# Shaping a Minibinder Against an Arthrobacter Response Regulator

Our starting design was a helical minibinder of 92 residues, which laid its third and fourth helices against a response regulator transcription factor from an unclassified Arthrobacter.

The target sequence: MNEQLTAVVMETDPELRELLTALLEGSGYRVHASSTAREGIQLARKHQPDLVTTELHLPGMDGLEATRQIRAFSDTYILIISTSHDQLDVCLVLEAGADAYIAKPFSPRILQARVDALQRRPRNKFPAARPTQGNVLHHGGVAQHIPAS

The starting binder: MSIIEEIKKFMEELKEFGKEIEEEVPEEIAEKFKIALKGFEKLKEKIKDEEKLKDLRYYLKEIVELYKIPKNREQQAKEFYALYKYIKKLLQ

Backbone model:
Amino acid sequence: MNEQLTAVVMETDPELRELLTALLEGSGYRVHASSTAREGIQLARKHQPDLVTTELHLPGMDGLEATRQIRAFSDTYILIISTSHDQLDVCLVLEAGADAYIAKPFSPRILQARVDALQRRPRNKFPAARPTQGNVLHHGGVAQHIPAS
Amino acid sequence: MSIIEEIKKFMEELKEFGKEIEEEVPEEIAEKFKIALKGFEKLKEKIKDEEKLKDLRYYLKEIVELYKIPKNREQQAKEFYALYKYIKKLLQ
Repeated sequence: MNEQLTAVVMETDPELRELLTALLEGSGYRVHASSTAREGIQLARKHQPDLVTTELHLPGMDGLEATRQIRAFSDTYILIISTSHDQLDVCLVLEAGADAYIAKPFSPRILQARVDALQRRPRNKFPAARPTQGNVLHHGGVAQHIPAS
Repeated sequence: MSIIEEIKKFMEELKEFGKEIEEEVPEEIAEKFKIALKGFEKLKEKIKDEEKLKDLRYYLKEIVELYKIPKNREQQAKEFYALYKYIKKLLQ
């Protein structure tokens, strides 16, 4: 099979689920969508996606728990798309392993830009590799640590 | 420029984009674009709430900016239709 990018979308709102599907397909993803966390986690296990998008408020299981369960078996990028503007919610999902958070209602333009940016930073799917040394080499030509902003 | 005048401006830009769509995509897909465009015009006429009109203006501007990025025309038409359905639901 080819190496096409794959995404899983977990979203209860059918119009938004269709929109996310169309936008991600426009970015080159093959999309598998679900309306529940349980189905979405099953799709993530089956397809080993390069990107998961998830709402925080899903039937039967919140997105924090869904993020934890997906991270237990996958290095996929996890993008939270949710109505919550609570900074604690944002903090908790990032600590649970999500990579980014977008509040609803969102700009389709900003969503596209974030998704395209993820494609420029491929994630290692096997945990044996050590993380790169990041910003160390960018500090004025001297090999010094530079804090991330 | 008033909120309504800005919405009209963005709608005219989308109408011009629609002419490009009609030239490049299957008739069925082009029809969906036209349905969505007419839907946005109807939505503009029905909304009386100033905050919802500001939201409509915002989304139309973001769609106009999105379509400045080179992409497959058939895909853009499908995205526009999905955007219309979502925004209609959001603004009631």

All the structures and binding effects here came from computation, not measurement.

On binder helix 3, Glu62 hydrogen-bonded to the target's Ser107, while Glu65 rested against the target's Arg109. On helix 4, Ala82, Leu83 and Tyr86 gathered around the target's Leu19, and Lys85 and Lys89 formed salt bridges with nearby target acids. Each variant was built on the best design so far, and its mutations were kept only if predicted binding improved.

## 1. Glu65 to His, Ala82 to Gly, Tyr86 to Asp

For these three mutations, predicted binding was far lower. The binder could no longer be placed reliably on the target. Ala82 and Tyr86 had both covered the target's Leu19, so a helix-loosening glycine and a charged aspartate plausibly spoiled that hydrophobic patch, though His65 may share the blame.

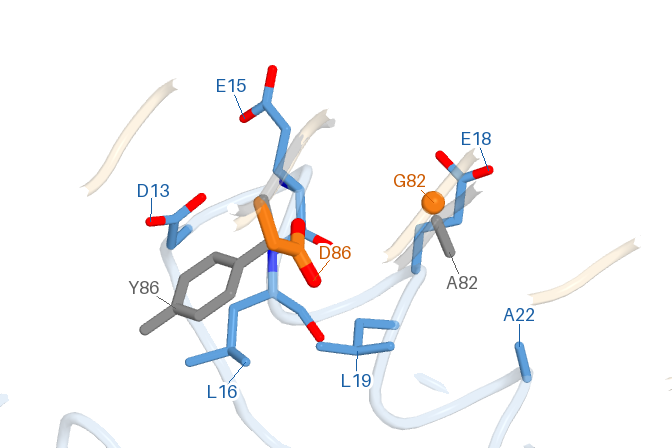
Tyr86 to Asp and Ala82 to Gly, overlaid on the earlier pose near target Leu16, Glu18 and Leu19, with old side chains gray, new ones orange and target residues blue. In every panel, a dashed line is a polar contact in that particular model; only those that persist from model to model count as bonds in the text.

## 2. Tyr59 to His

Predicted affinity for this variant went down. The tyrosine had grazed the target's Pro105, Phe106 and Pro108, whereas histidine made no lasting contact. The smaller, more polar ring probably suited this nonpolar stretch less well.

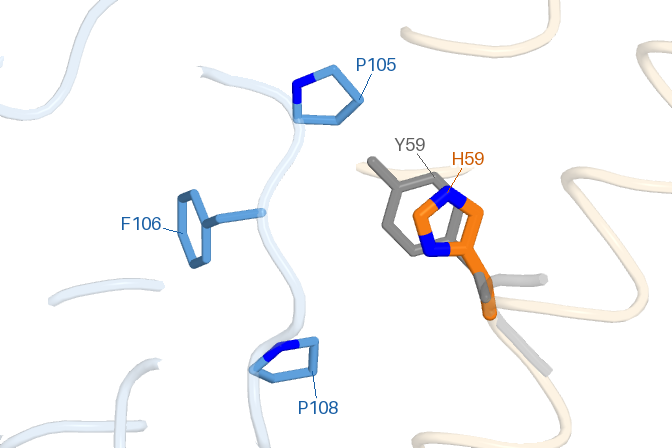
Tyr59 to His beside target Pro105, Phe106 and Pro108.

## 3. Lys46 to Glu, Phe80 to Leu, Leu83 to Phe

With these mutations built in, the binder was predicted to be an essentially unchanged partner, and they were dropped. Positions 46 and 80 did not engage the target. Phe83 met the target's Leu19 and Pro108 just as leucine had, while binder Tyr58 and Tyr59 settled against target Ser107 and Pro105, respectively, without net benefit.

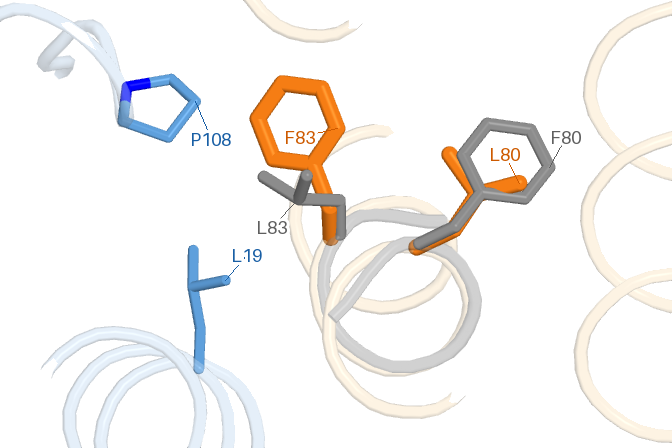
Leu83 to Phe and Phe80 to Leu, with target Leu19 and Pro108.

## 4. Met11 to Leu, Phe17 to Ile, Tyr58 to Phe

In modelled binding, this variant was improved, and it became the best design so far. On helix 3, Phe58 sat against the target's Ser107, which tyrosine had only brushed. Losing the hydroxyl may have let the ring settle, but the two helix 1 mutations, though clear of the target, could have helped through the binder's fold.

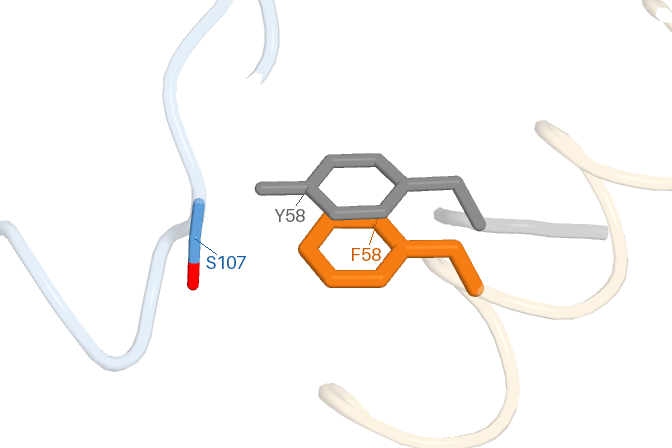
Tyr58 to Phe beside target Ser107.

## 5. Tyr86 to Phe

For the same swap on helix 4, computed binding was lower. Both rings lay against the target's Leu16 and Leu19, so the contacts did not explain the loss. Perhaps the hydroxyl suited the polar rim of that patch.

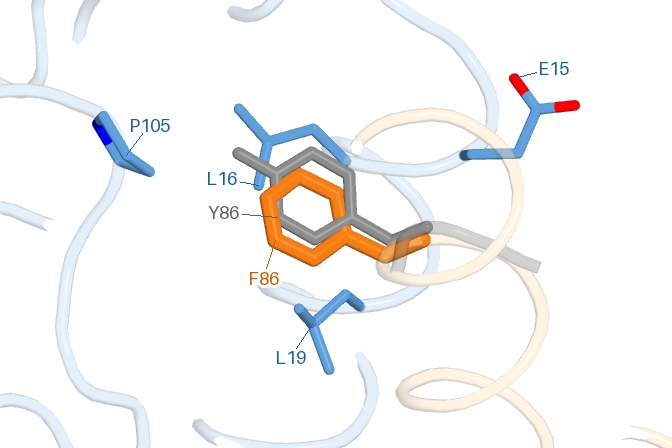
Tyr86 to Phe among target Glu15, Leu16, Leu19 and Pro105.

## 6. Glu65 to Leu, Leu66 to Val, Glu79 to Ala

Predicted affinity for this variant fell sharply. Leu65 and Val66 both touched the target's Arg109, but a negative charge beside that arginine was gone. Ala79 only skimmed target Ala22 and Leu23, where glutamate had packed, and binder Gln75 lost its hydrogen bond to the Ala22 backbone. Either helix could have contributed to the fall.

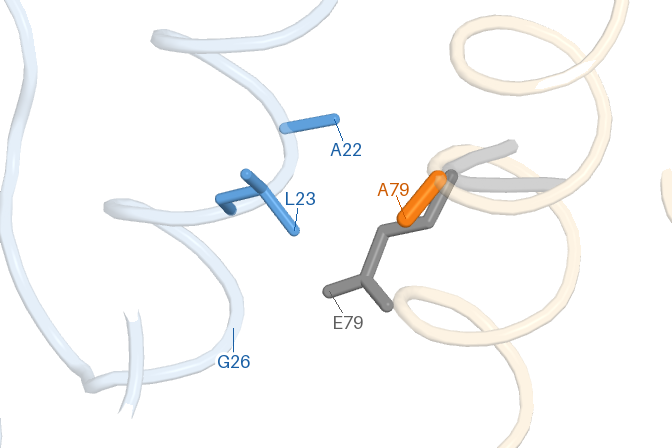
Glu79 to Ala near target Ala22, Leu23 and Gly26.

## 7. Phe58 to Leu, Glu62 to Tyr, Leu90 to Met

Carrying these mutations, the binder was expected to be a much looser partner. Glu62 had made a hydrogen bond to the target's Ser107 and a salt bridge to its Arg109; tyrosine merely leaned on the serine. Leu58 and Met90 also let go of target Ser107 and Pro105, so several supports went together.

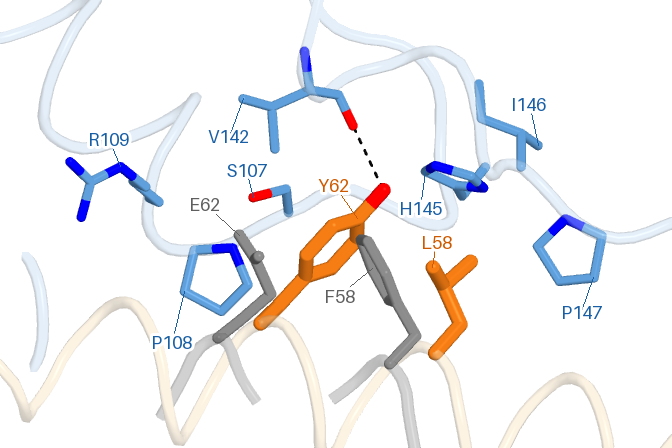
Glu62 to Tyr and Phe58 to Leu near target Ser107, Pro108 and Arg109.

## 8. Tyr59 to Asp, Glu65 to Lys, Lys85 to Glu

In predicted binding, this variant was severely impaired. No dependable bound arrangement emerged, but the old contacts suggest why. Lys65 would have faced the target's positive Arg109, and Glu85 its negative Glu18, while Asp59 would have put a charge where a ring had covered the target's Pro108.

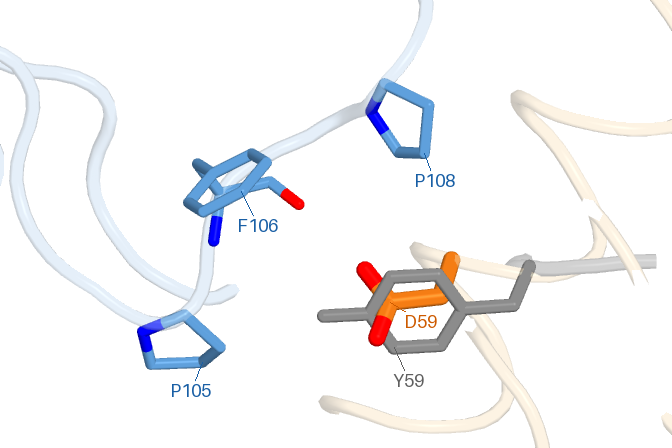
Tyr59 to Asp with target Pro105, Phe106 and Pro108.

## 9. Leu90 to Phe

For this mutation near the end of helix 4, modelled binding was lower. Leucine and phenylalanine both rested on the target's Pro105, leaving no obvious cause. The bulkier, stiffer ring may simply have fitted less comfortably.

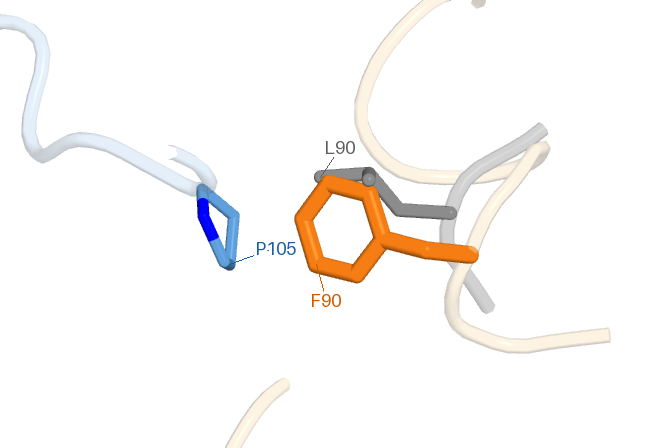
Leu90 to Phe beside target Pro105.

## 10. Glu62 to Lys

Predicted affinity for this variant dropped steeply, and the binder found no convincing position on the target. Here we saw position 62 changed alone. Glutamate had bonded to the target's Ser107, lain against Pro108 and paired with Arg109, so reversing its charge probably turned a central attraction into repulsion.

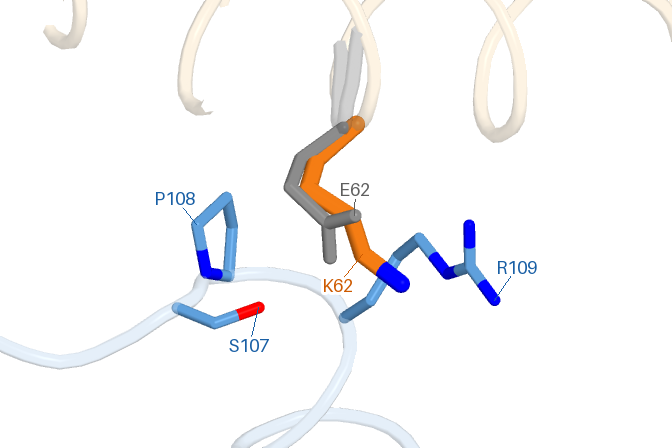
Glu62 to Lys, overlaid on the earlier pose, with target Ser107, Pro108 and Arg109.

## 11. Gln75 to Asn, Leu83 to Ile, Leu90 to Lys

These helix 4 mutations made the binder a far looser partner in the prediction. The shorter Asn75 still touched the target's Gly26 but lost Glu25 and the hydrogen bond to the Ala22 backbone. Lys90 left the target's Pro105 and scarcely reached its Asp13. Ile83 kept leucine's contacts, although binder Tyr59 slipped off target Pro108. No single mutation could be blamed.

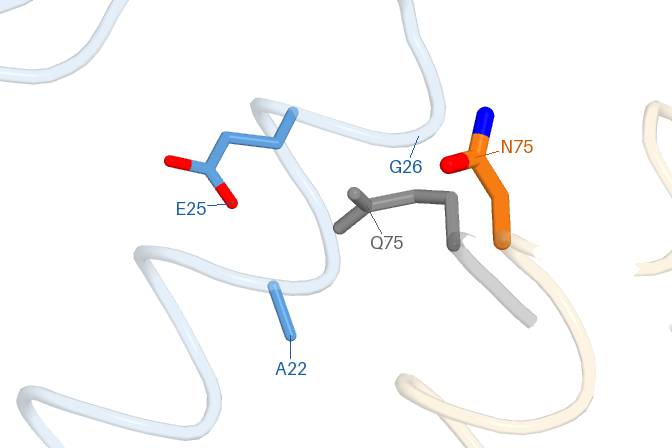
Gln75 to Asn near target Ala22, Glu25 and Gly26.

## 12. Glu62 to Thr, Ala82 to Phe, Leu83 to Phe

Binding-wise, this variant was computed to be badly impaired. Thr62 touched the target's Ser107 but kept neither the hydrogen bond nor the salt bridge to Arg109. Phe82 added contact with target Ala22, and Phe83 retained leucine's partners. Losing the glutamate was a likely cause, though crowding at position 82 could also have mattered.

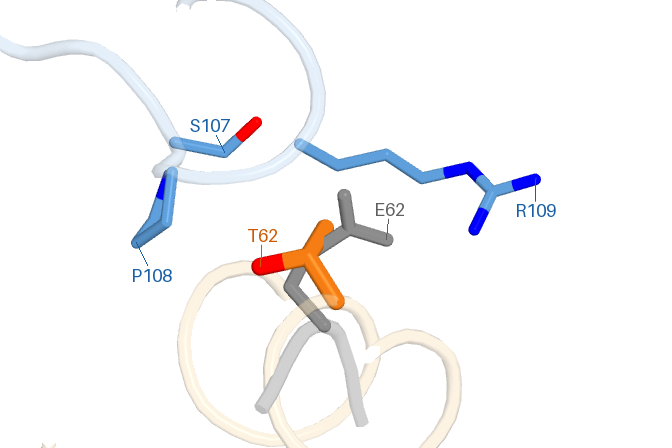
Glu62 to Thr beside target Ser107, Pro108 and Arg109.

## 13. Ile17 to Phe, Glu20 to Lys, Arg73 to Lys

For this trio, predicted binding held steady, and the mutations were not kept. None of these positions, on helices 1 and 4, engaged the target before or after. The binder's Lys71 gained a hydrogen bond to target Gln112, with no evident payoff.

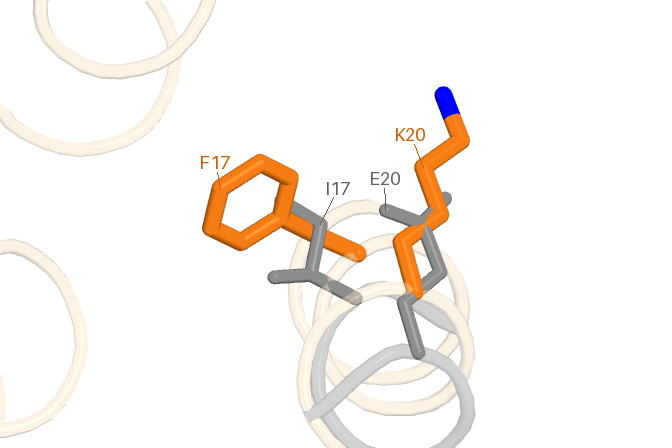
Ile17 to Phe and Glu20 to Lys, with no target residue near enough to show.

## 14. Gln76 to Ile

Predicted affinity for this variant went up, making it the best design so far. Neither side chain at this helix 4 position held on to the target. Binder Lys71 gained its hydrogen bond to target Gln112, but we just saw that bond appear without benefit. Isoleucine may instead have steadied the binder's own packing.

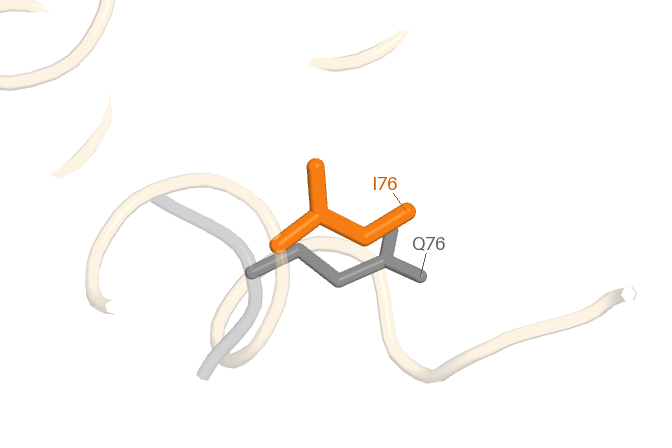
Gln76 to Ile, with no target residue within drawing range.

## 15. Lys54 to Glu

With this charge reversal on helix 3, the binder was expected to remain much the same partner, so the lysine stayed. Neither residue made lasting contact with the target, which probably explains why charge mattered so much less here than at position 62.

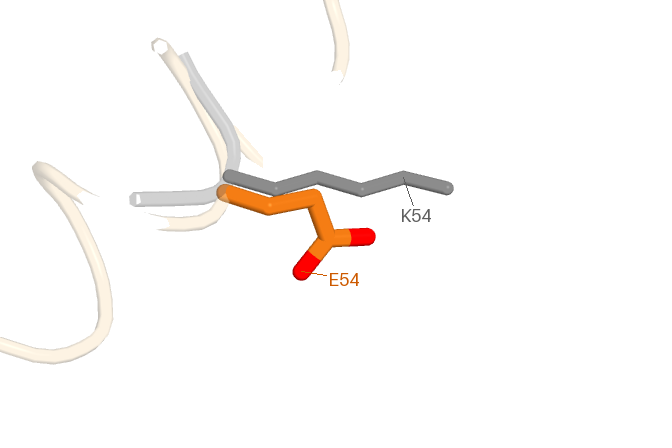
Lys54 to Glu, with no target residue close enough to appear.

## 16. Asp55 to Ile, Lys61 to Gly, Leu83 to Phe

In modelled binding, this variant was improved, and all three mutations were carried forward. Phe83 reached the target's Leu23 as well as Leu19 and Pro108. Binder Tyr59 gained contact with target Pro105 and a hydrogen bond to the Phe106 backbone, while binder Glu62 added one to the backbone of target Arg109.

Phe83 had appeared twice before in variants that brought no gain, so we cannot credit it alone. Ile55 and Gly61, although off the interface, may have adjusted how helix 3 sat.

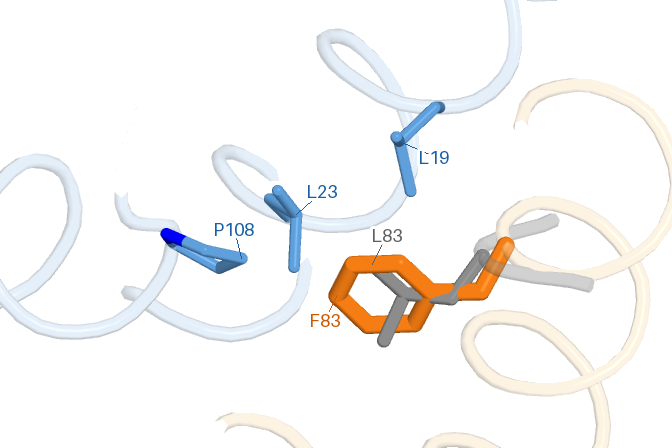
Leu83 to Phe among target Leu19, Leu23 and Pro108.

## 17. Ile55 to Asp, Phe58 to Tyr, Phe83 to Tyr

For these mutations, computed binding was lower. Tyr83 lost the target's Leu23, Tyr58 moved from target Ser107 to Ile146 and Pro147, and both newly gained backbone hydrogen bonds vanished. A hydroxyl at position 83 was plausibly unwelcome among hydrophobic neighbours, though Tyr58 and the noncontacting Asp55 may also have counted.

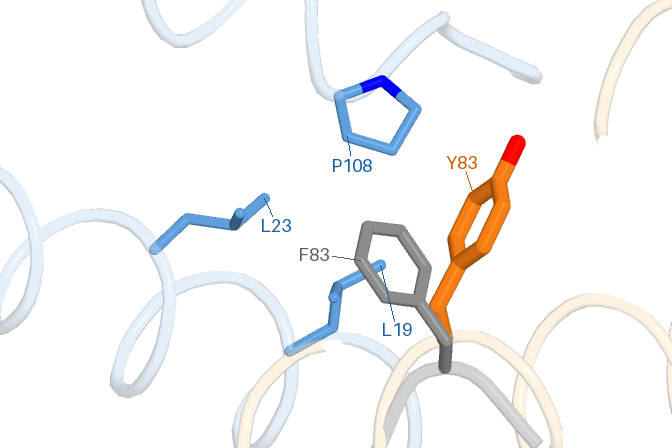
Phe83 to Tyr among target Leu19, Leu23 and Pro108.

## What this target wants from a binder

The best design overall was variant 16, predicted to bind far better than the start. It carried Met11 to Leu, Phe17 to Ile, Asp55 to Ile, Tyr58 to Phe, Lys61 to Gly, Gln76 to Ile and Leu83 to Phe.

Its sequence: MSIIEEIKKFLEELKEIGKEIEEEVPEEIAEKFKIALKGFEKLKEKIKDEEKLKILRFYLGEIVELYKIPKNREQIAKEFYAFYKYIKKLLQ

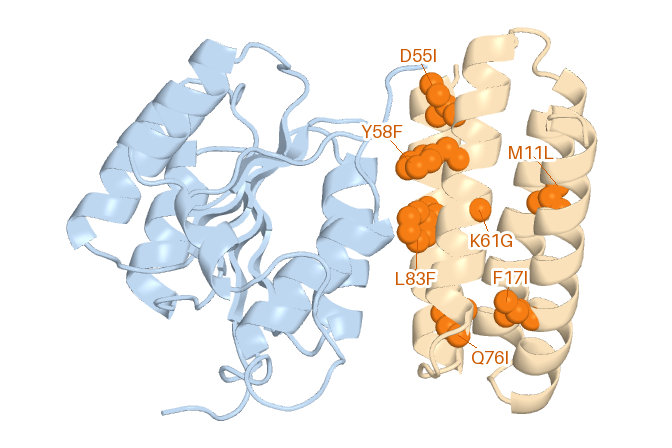
The final complex, with the target pale blue, the binder pale orange and side chains that differ from the start as orange spheres.

On binder helix 3, the predictions favored glutamate at 62, bonding to the target's Ser107 and Arg109. The best design flanked it with another glutamate at 65, phenylalanine at 58, and tyrosine at 59 against the target's prolines.

On helix 4, they favored hydrophobic cover for the target's Leu19 and its neighbours: alanine at 82, phenylalanine or leucine at 83, and tyrosine over phenylalanine at 86. Leucine did better than phenylalanine at 90. Around that patch, the binder's long Gln75 and Glu79 reached target Ala22, while its Lys78, Lys85 and Lys89 paired with the target's acids. Many of these preferences rested on grouped mutations or contacts alone, but Ile76 showed by itself that a position off the interface could help.

Above all, the predictions argued against replacing Glu62, and they disfavored variants that set like charges face to face, shortened contacting side chains or put polar groups into the hydrophobic patch.